A binder for this site on the flagellar protein FliT, from Pseudomonadota, faces a mixed chemical surface. Along a mostly helical stretch, nonpolar side chains lie beside amides, hydroxyls and carboxylates. Covering nonpolar groups is generally favorable, whereas taking water away from polar ones has a cost, and the binder, here a nanobody (VHH), has to manage both at once.

Target sequence: MLHDRSALRVIADLLRSTGHLTEQVGSALCQDVETATRNLTLLQDIDLLAQRQVAIAEILESEDMAQSLANSRLEWIASAYRPANDAGGTASAQSA

Starting nanobody sequence: QVQLVESGGGMVQPGGSLRLSCAASGFSLSSRVMSWVRRAPGKGPEWVSVISPSISLASYADSVEGRFTISRDNAKNTLYLQMNSLKPEDTALYYCARFDKVGPDDVDIYWGQGTQVTVSS

This is the structural model for those sequences.
């Protein structure tokens, strides 16, 4: 069985694997400038998805996940956490 | 307010090199696909290079492949174009560009004032 934070580490590794697959899709869009410019919105979305997958994996591996969530450079992550979970009084519900 | 300020252009002889810079403000380059676009006299815009922030891949127009390198410095929020082995046909006004998604398949292109590169004897 996994030990200590082993389960979180496994989940993070799996998420990084999906991030690498996402990057492979993005690589096809970057084969040449014509392909990239015809598909700018898709390239932007795929790149953002890859960033999100890696960032979440890094948070799962961090020693202070709440701090990592609140301080993420990806606004999508920080805004999902901060307004609902930054208060100390309600933090007791997170006793996991 | 979003701004893109290009610099580093100038006059250079054929075979020379220049490095263009694009200082971005009002947004993070680390979150955006960016491009260099050039406009030669009397011609429409030509996409020179595209760079993805997280994929670490770049693509280039055939005419510049092997000679130009796009890069970024996220700490300085600055995009670069290293141009080597310059040719007279590289003479153009060079812009860095950011794309704003306005629909599922629609983008608007936002760019600065540009920086002039002139390659001549």
């Amino acid at each position: 069985m996994l030990h200590d934070r082993s389960a979180l580490r496994v989940i993070a590794d799996l998420l990084r694997s999906t991030g690498h697959l996402t990057e492979q899709v993005g690589s096809a869009l970057c084969q040449d400038v014509e392909t990239a410019t015809r598909n700018l919105t898709l390239l932007q979305d795929i790149d953002l998805l890859a960033q999100r997958q890696v960032a979440i994996a890094e948070i799962l591996e961090s020693e202070d996940m709440a701090q990592s969530l609140a301080n993420s450079r990806l606004e999508w992550i920080a805004s999902a956490y901060r307004p609902a979970n930054d208060a100390g009084g309600t933090a007791s519900a997170q006793s996991a | 307010q979003v701004q893109l300020v290009e610099s580093g252009g100038g006059m250079v002889q054929p075979g020379g090199s220049l490095r263009l810079s694009c200082a971005a403000s009002g947004f993070s380059l680390s979150s955006r696909v960016m491009s260099w676009v050039r406009r030669a006299p009397g011609k429409g815009p030509e996409w020179v290079s595209v760079i993805s922030p997280s994929i670490s891949l770049a693509s280039y127009a055939d005419s510049v492949e092997g000679r130009f390198t796009i890069s970024r410095d996220n700490a300085k929020n600055t995009l670069y174009l290293q141009m080597n082995s310059l040719k007279p046909e590289d003479t153009a006004l060079y812009y860095c560009a950011r794309f704003d998604k306005v629909g599922p398949d629609d983008v608007d292109i936002y760019w600065g004032q540009g920086t002039q590169v002139t390659v001549s004897s």

All structures and outcomes here are computed predictions, and real binding could differ. Residues are numbered sequentially along each chain, without an antibody numbering scheme, and CDR1, CDR2 and CDR3 are the nanobody's variable loops. Edits are always in the binder, and FliT residues are marked as the target's. Each design is made from, and compared with, the parent sequence, meaning the best one so far. The first parent is the starting nanobody, which cannot be placed on the target with confidence.

Problem: What does V33L, in CDR1, do to the starting nanobody?

Solution: Predicted affinity stays about the same, and the edit is not kept. Leu33, a carbon longer than valine, is modelled against target Leu40, Leu43 and Gln44, whereas Val33 has no reliable placement. These plausible contacts bring no clear advantage in this sequence.

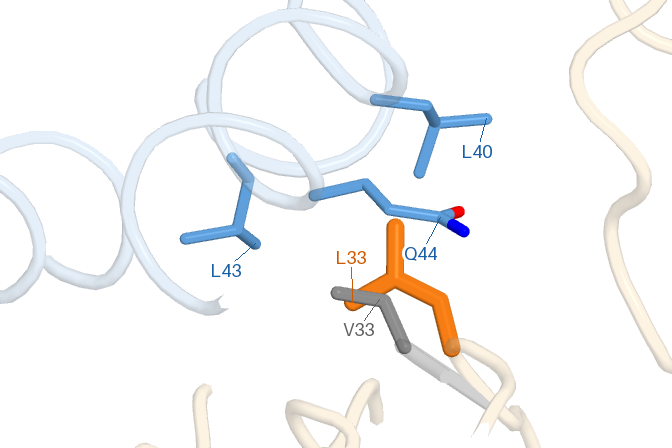
V33L with target Leu40, Leu43 and Gln44, the old side chain in gray, the new one in orange and the target's residues in blue. Each close-up shows one of several predicted models, with close polar atoms joined by dashes; the text goes by what most predictions agree on, which may be fewer bonds.

Problem: How does R32Y/L57A, spanning CDR1 and CDR2, compare with the parent sequence?

Solution: The two are about level in silico, so the parent stays. A positive charge gives way to an aromatic ring at position 32, and position 57 shrinks to a methyl group. Neither sequence docks convincingly, leaving no contacts to interpret.

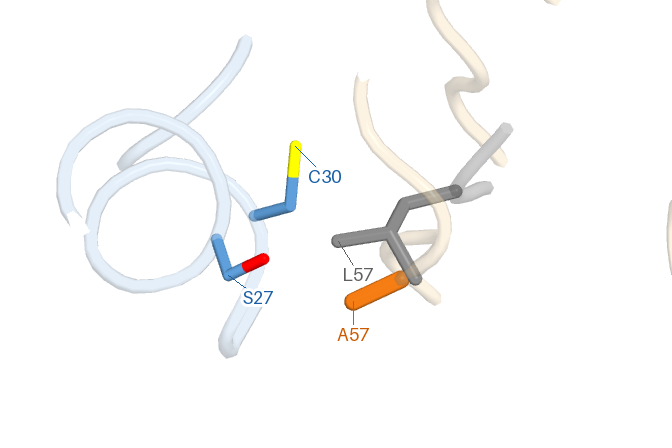
L57A with target Ser27 and Cys30.

Problem: What follows from V33T in CDR1?

Solution: Predicted affinity decreases, and Val33 remains. Threonine has the branched shape of valine with a hydroxyl in place of one methyl. The position may prefer a nonpolar group, though without a dependable structure for either sequence this is only an inference.

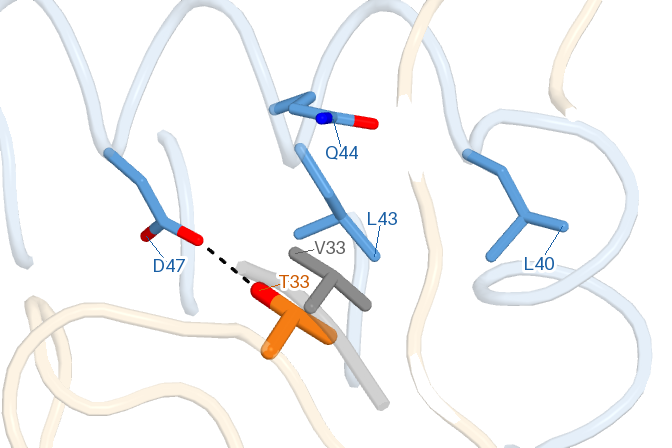
V33T with target Leu40, Leu43, Gln44 and Asp47.

Problem: How does the design with V50Y, in CDR2, fare?

Solution: It underperforms in silico and is dropped. Tyrosine needs much more room than valine, but the binding geometry is uncertain before and after, so contacts cannot account for the loss.

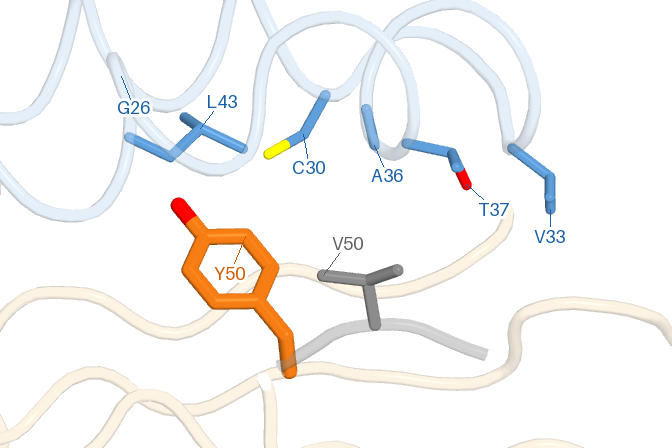
V50Y among target Gly26, Cys30, Val33, Ala36, Thr37 and Leu43.

Problem: What is the effect of S54A/F99I, in CDR2 and CDR3?

Solution: Predicted affinity is essentially unchanged, and the parent sequence stands. Position 54 loses its hydroxyl, while position 99 trades a ring for a branched aliphatic chain. The nanobody still has no trustworthy position on FliT.

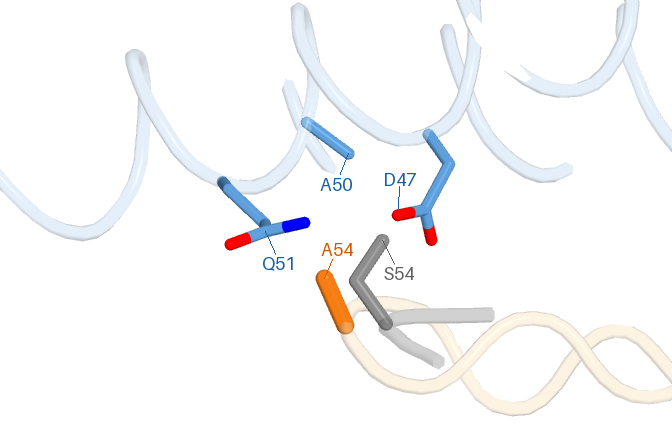
S54A with target Asp47, Ala50 and Gln51.

Problem: What happens with S54Y alone, in CDR2?

Solution: Predicted affinity increases greatly, and this design becomes the parent sequence. The complex, previously undefined, now has a credible geometry. Tyr54 lies against target Ala50 and Gln51, and its backbone forms a hydrogen bond to target Asp47. A small residue such as alanine leaves room on a helix surface for a broad ring, and covering that patch probably helps to seat the loop.

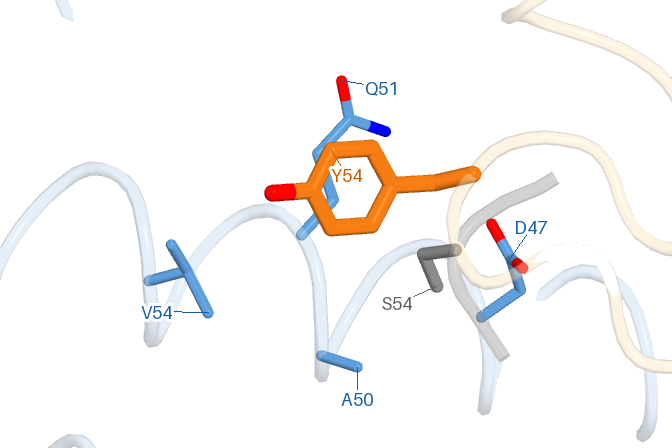
S54Y with target Asp47, Ala50, Gln51 and Val54.

Problem: Where does the CDR2 pair S52V/Y54S leave the design?

Solution: It underperforms the parent sequence in silico and is set aside. Val52 touches target Leu43 and Asp47 as Ser52 does, but lacks the hydroxyl that bonds to the carboxylate. Ser54 adds hydrogen bonding to target Asp47 while giving up target Ala50. Elsewhere, binder Ile55 loses its packing and backbone hydrogen bond with target Asp47, and the backbone of binder Phe99 gains a bond to target Gln44. The new polar contacts apparently do not repay the losses, though either edit could be responsible.

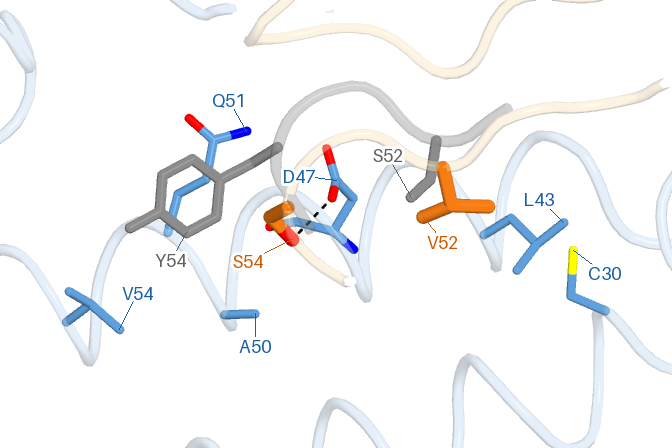
S52V/Y54S with target residues including Leu43, Asp47, Ala50 and Gln51.

Problem: What comes of R32H/F99I, in CDR1 and CDR3?

Solution: The design outperforms its parent in silico, and both edits are carried forward. Locally, little changes: His32 only grazes target Gln44, as arginine does, and Ile99 takes over the contact of phenylalanine with target Leu40. The differences lie elsewhere. The backbone of binder Ser31 bonds to target Gln44, framework Tyr60 makes a backbone-to-backbone hydrogen bond with target Val33, and binder Val107 reaches target Leu40, while binder Val50 leaves target Ala36. This suggests a small resettling of the interface, which cannot be credited to either edit alone.

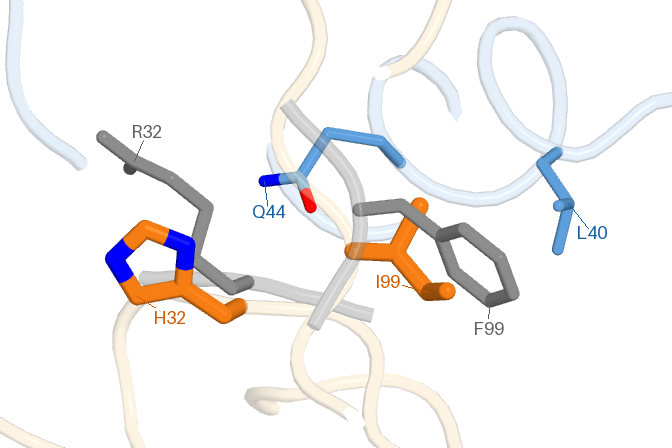
R32H/F99I with target Leu40 and Gln44.

Problem: How does the parent sequence respond to V33L/D105T, in CDR1 and CDR3?

Solution: Predicted affinity increases, so both edits join the parent sequence. Leu33 keeps the contacts of valine with target Leu43 and Gln44 and extends to target Leu40, although the backbone hydrogen bonds from binder positions 31 and 33 to target Gln44 disappear. Position 105 loses its charge and remains at the fringe of target Thr41. Fuller coverage of the target leucines is a reasonable explanation, but V33L alone makes no clear difference in the starting nanobody, so the gain may depend on the edits already kept or on D105T.

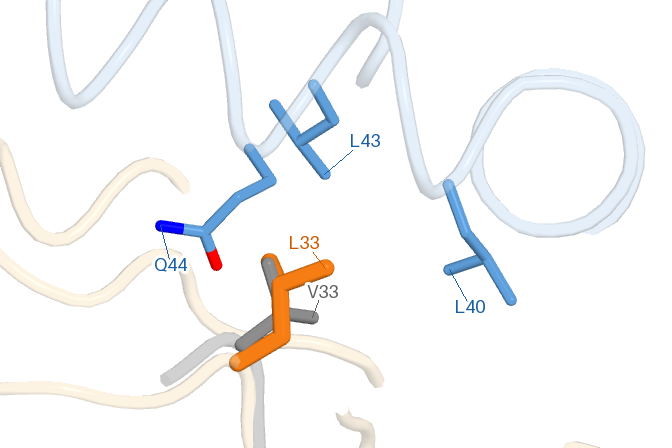
V33L with target Leu40, Leu43 and Gln44.

Problem: What does Y54S/T105D, in CDR2 and CDR3, do?

Solution: It decreases predicted affinity, and neither edit is kept. Ser54 retains the backbone bond to target Asp47, adds a side-chain bond to it and still meets target Gln51, but no longer covers target Ala50. Asp105, like threonine, hardly reaches target Thr41, and binder Leu57 picks up target Leu43. Loss of the ring is a likely cause, although the restored negative charge may contribute.

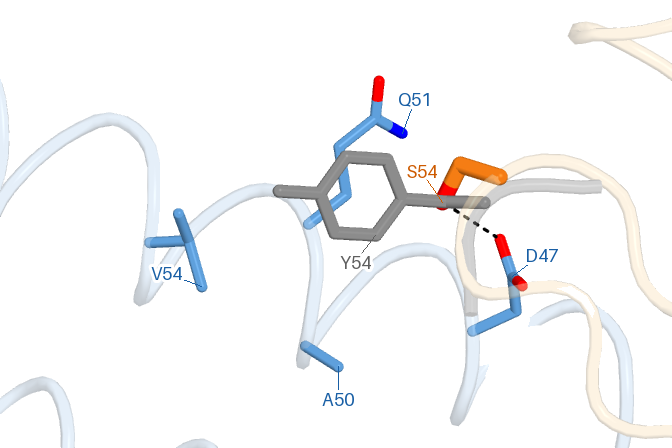
Y54S with target Asp47, Ala50, Gln51 and Val54.

Problem: How does S31T/S59K, in CDR1 and CDR2, perform?

Solution: It underperforms by a wide margin in silico and is discarded. Position 31 only brushes target Gln44 with either residue. Ser59 rests on target Cys30 and Val33, whereas Lys59 leaves that valine, spreads over target Cys30, Gln31, Asp32 and Ala36, and hydrogen-bonds to target Ser27 and to the backbone of target Ser27 and Cys30. Binder Val50 also meets target Leu43. The added contacts do not explain so large a loss. Confining a long, charged side chain may cost more than they return, but the lysine is not tested alone.

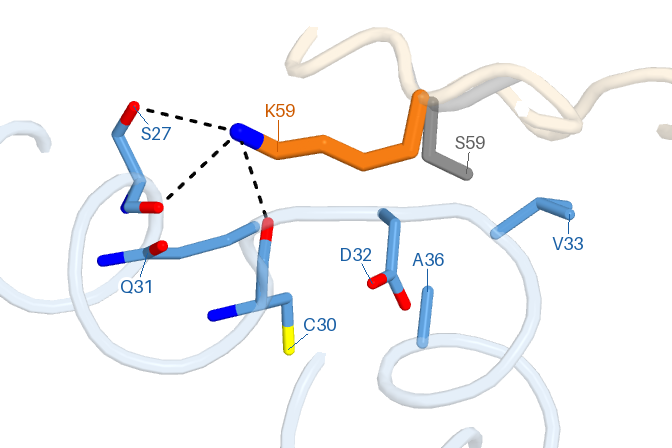
S59K with target Ser27, Cys30, Gln31, Asp32, Val33 and Ala36.

Problem: What is the result of A58T in CDR2?

Solution: Predicted affinity holds about steady, and Ala58 stays. Both alanine and threonine make only glancing contact with target Cys30, so the extra methyl and hydroxyl seem to have little to act on.

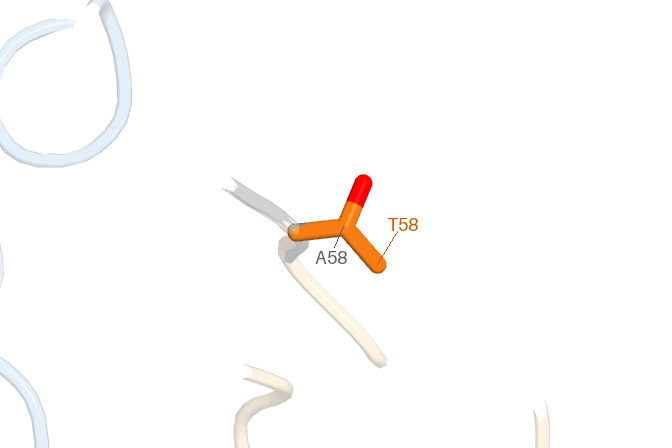
A58T, with no target residue near enough to be drawn.

Problem: How does T105N, in CDR3, affect the design?

Solution: The design roughly matches its parent in silico, and Thr105 is retained. Asparagine, like threonine, is neutral and polar and sits at the limit of contact with target Thr41. Such a peripheral position plausibly accepts either shape.

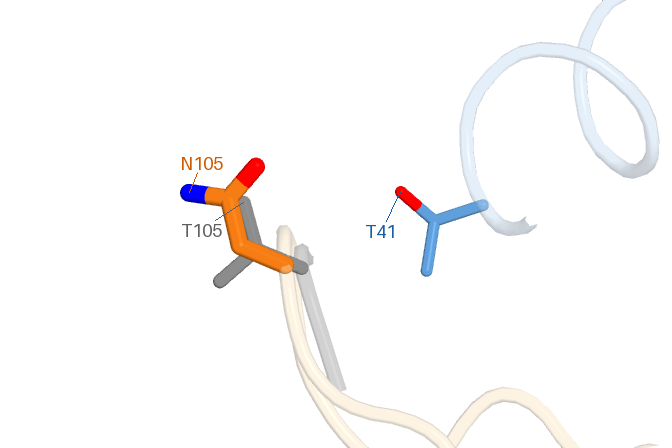
T105N with target Thr41.

Problem: What do the neighboring CDR2 edits L57Y/A58Y bring?

Solution: Predicted affinity decreases sharply, and the parent sequence is kept. Leu57 lies on target Gly26 and Ser27. Tyr57 keeps the glycine, loses the serine and stretches to target Glu23, Cys30, Leu43 and Asp47, while Tyr58 remains as marginal to target Cys30 as alanine. The ring at position 57 may crowd the area where CDR2 meets the target's carboxylates, although an effect of Tyr58 on the loop cannot be excluded.

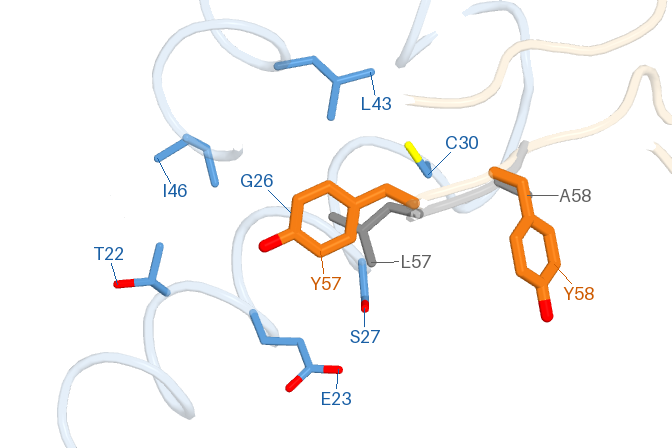
L57Y/A58Y with target residues including Glu23, Gly26, Ser27, Cys30 and Leu43.

Problem: What happens when CDR2 takes the edit S52D?

Solution: The design heavily underperforms in silico, so Ser52 remains. Both residues fit against target Leu43 and Asp47, but serine hydrogen-bonds to that carboxylate, while aspartate brings a negative charge of its own close to it. Exchanging a hydrogen bond for repulsion is the probable cause, and as this is a single edit, the loss belongs to position 52.

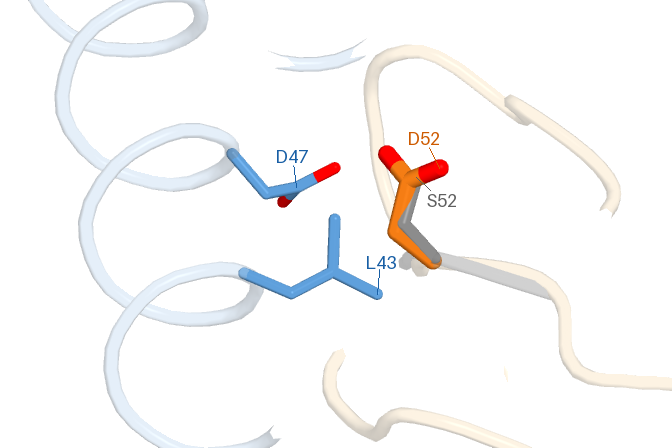
S52D with target Leu43 and Asp47.

Problem: How does Y54S/L57A, within CDR2, compare with the parent sequence?

Solution: Its predicted affinity decreases, and it is not carried forward. Ser54 adds hydrogen bonds to target Asp47 but surrenders the packing on target Ala50 and Gln51. Ala57 still reaches target Ser27, though no longer target Gly26. Binder Ile55 gains that glycine and loses target Ala50, and binder Ser52 parts from target Leu43. Shortening both side chains probably leaves the loop less snug, with the share of each unknown.

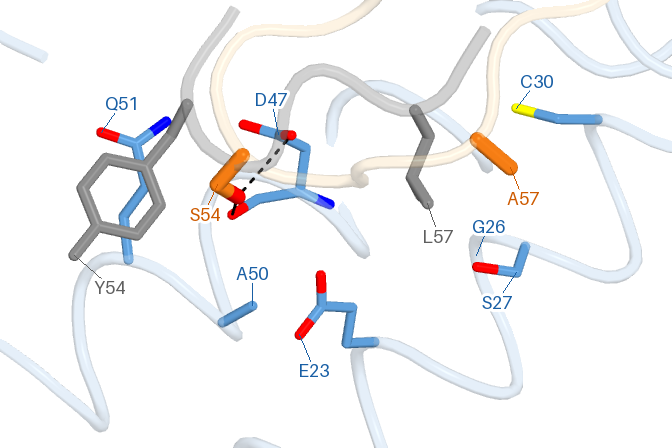
Y54S/L57A with target residues including Gly26, Ser27, Asp47, Ala50 and Gln51.

Problem: What is the outcome of I55Y/D106L, in CDR2 and CDR3?

Solution: This design underperforms in silico, leaving the parent unchanged. Tyr55 preserves the contacts of isoleucine with target Glu23, Asp47 and Ala50, including the backbone bond to the aspartate, and position 106 scarcely meets target Thr41 either way. However, binder Tyr54 comes off target Ala50. A second ring may displace the first, though removing the charge at position 106 could also matter.

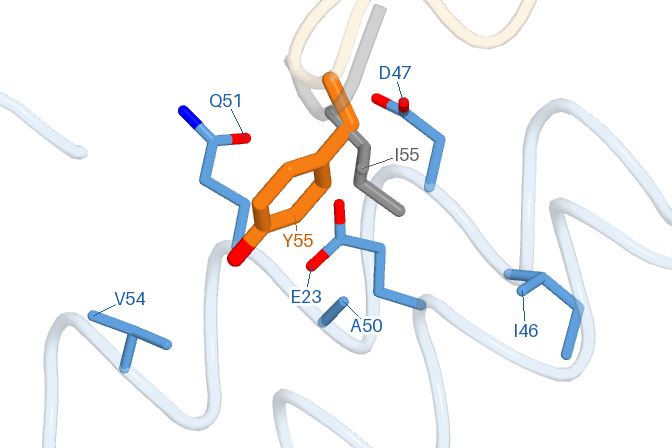
I55Y with target Glu23, Ile46, Asp47, Ala50, Gln51 and Val54.

Problem: What does the CDR2 pair S52R/L57I do?

Solution: Predicted affinity decreases steeply, and both edits are dropped. In the parent, Ser52 bonds to target Asp47 and Leu57 covers target Gly26 and Ser27, but the edited nanobody can no longer be placed reliably. Arginine complements aspartate in charge, yet may be too large for the space that serine occupies. With no contacts to inspect and Ile57 also present, that remains conjecture.

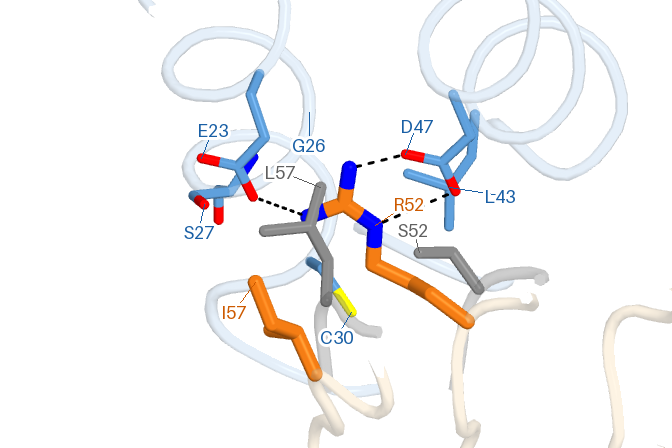
S52R/L57I with target Glu23, Gly26, Ser27, Cys30, Leu43 and Asp47.

Problem: How does S52T, in CDR2, turn out?

Solution: There is no clear change in predicted affinity, and the parent keeps Ser52. Threonine reproduces the packing on target Leu43 and Asp47 and the hydrogen bond to the latter. Beside the valine, aspartate and arginine designs, this suggests that a small side chain with a hydroxyl suits the position.

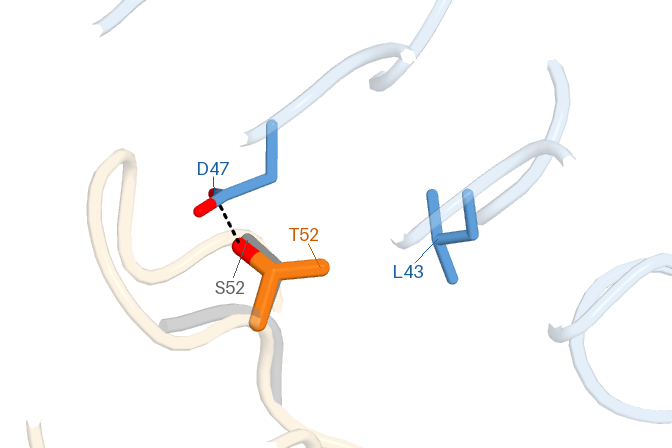
S52T with target Leu43 and Asp47.

The best design overall carries R32H/V33L/S54Y/F99I/D105T. It far outperforms the starting nanobody in silico, and its interface is predicted with confidence.

Final sequence: QVQLVESGGGMVQPGGSLRLSCAASGFSLSSHLMSWVRRAPGKGPEWVSVISPYISLASYADSVEGRFTISRDNAKNTLYLQMNSLKPEDTALYYCARIDKVGPTDVDIYWGQGTQVTVSS

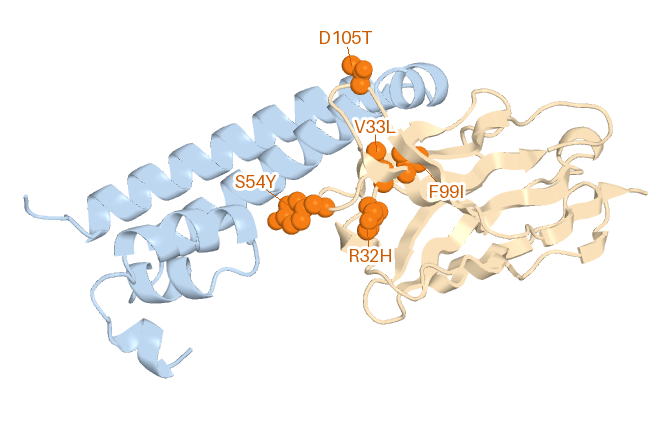
The whole final complex, with the target in pale blue, the binder in pale orange and the side chains that differ from the start as orange spheres.

The predictions favor a binder whose CDR2 is organized around target Asp47. That residue receives hydrogen bonds from binder Ser52 and from the backbone of binder Tyr54 and Ile55, with binder Pro53 packed alongside. Serine or threonine suits position 52. At position 54, tyrosine over target Ala50 and Gln51 gives the only gain traced to a single edit, and every design that returns to serine underperforms in silico despite the added hydrogen bonding there. Medium-sized aliphatic residues at binder positions 55 and 57 and a small one at 59 are also favored, though that evidence comes from paired edits.

A second, nonpolar patch centers on target Leu40, which is covered by binder Leu33, Ile99 and Val107. Around it, binder Lys101 forms a salt bridge with target Asp45, the backbone of binder Pro104 bonds to target Thr41, and framework Trp47 and Tyr60 engage target Val33, although no edit tests these surrounding contacts. Binder positions 58 and 105 lie at the margin and tolerate the small, neutral replacements tried.

Above all, the predictions argue against a negative charge at binder position 52, next to target Asp47. Less directly, they disfavor arginine there, lysine at 59 and further tyrosines at 55, 57 or 58, and in the starting sequence they disfavor tyrosine at 50 and threonine at 33. They favor side chains matched to the local space and polarity over ones that simply reach more of the target.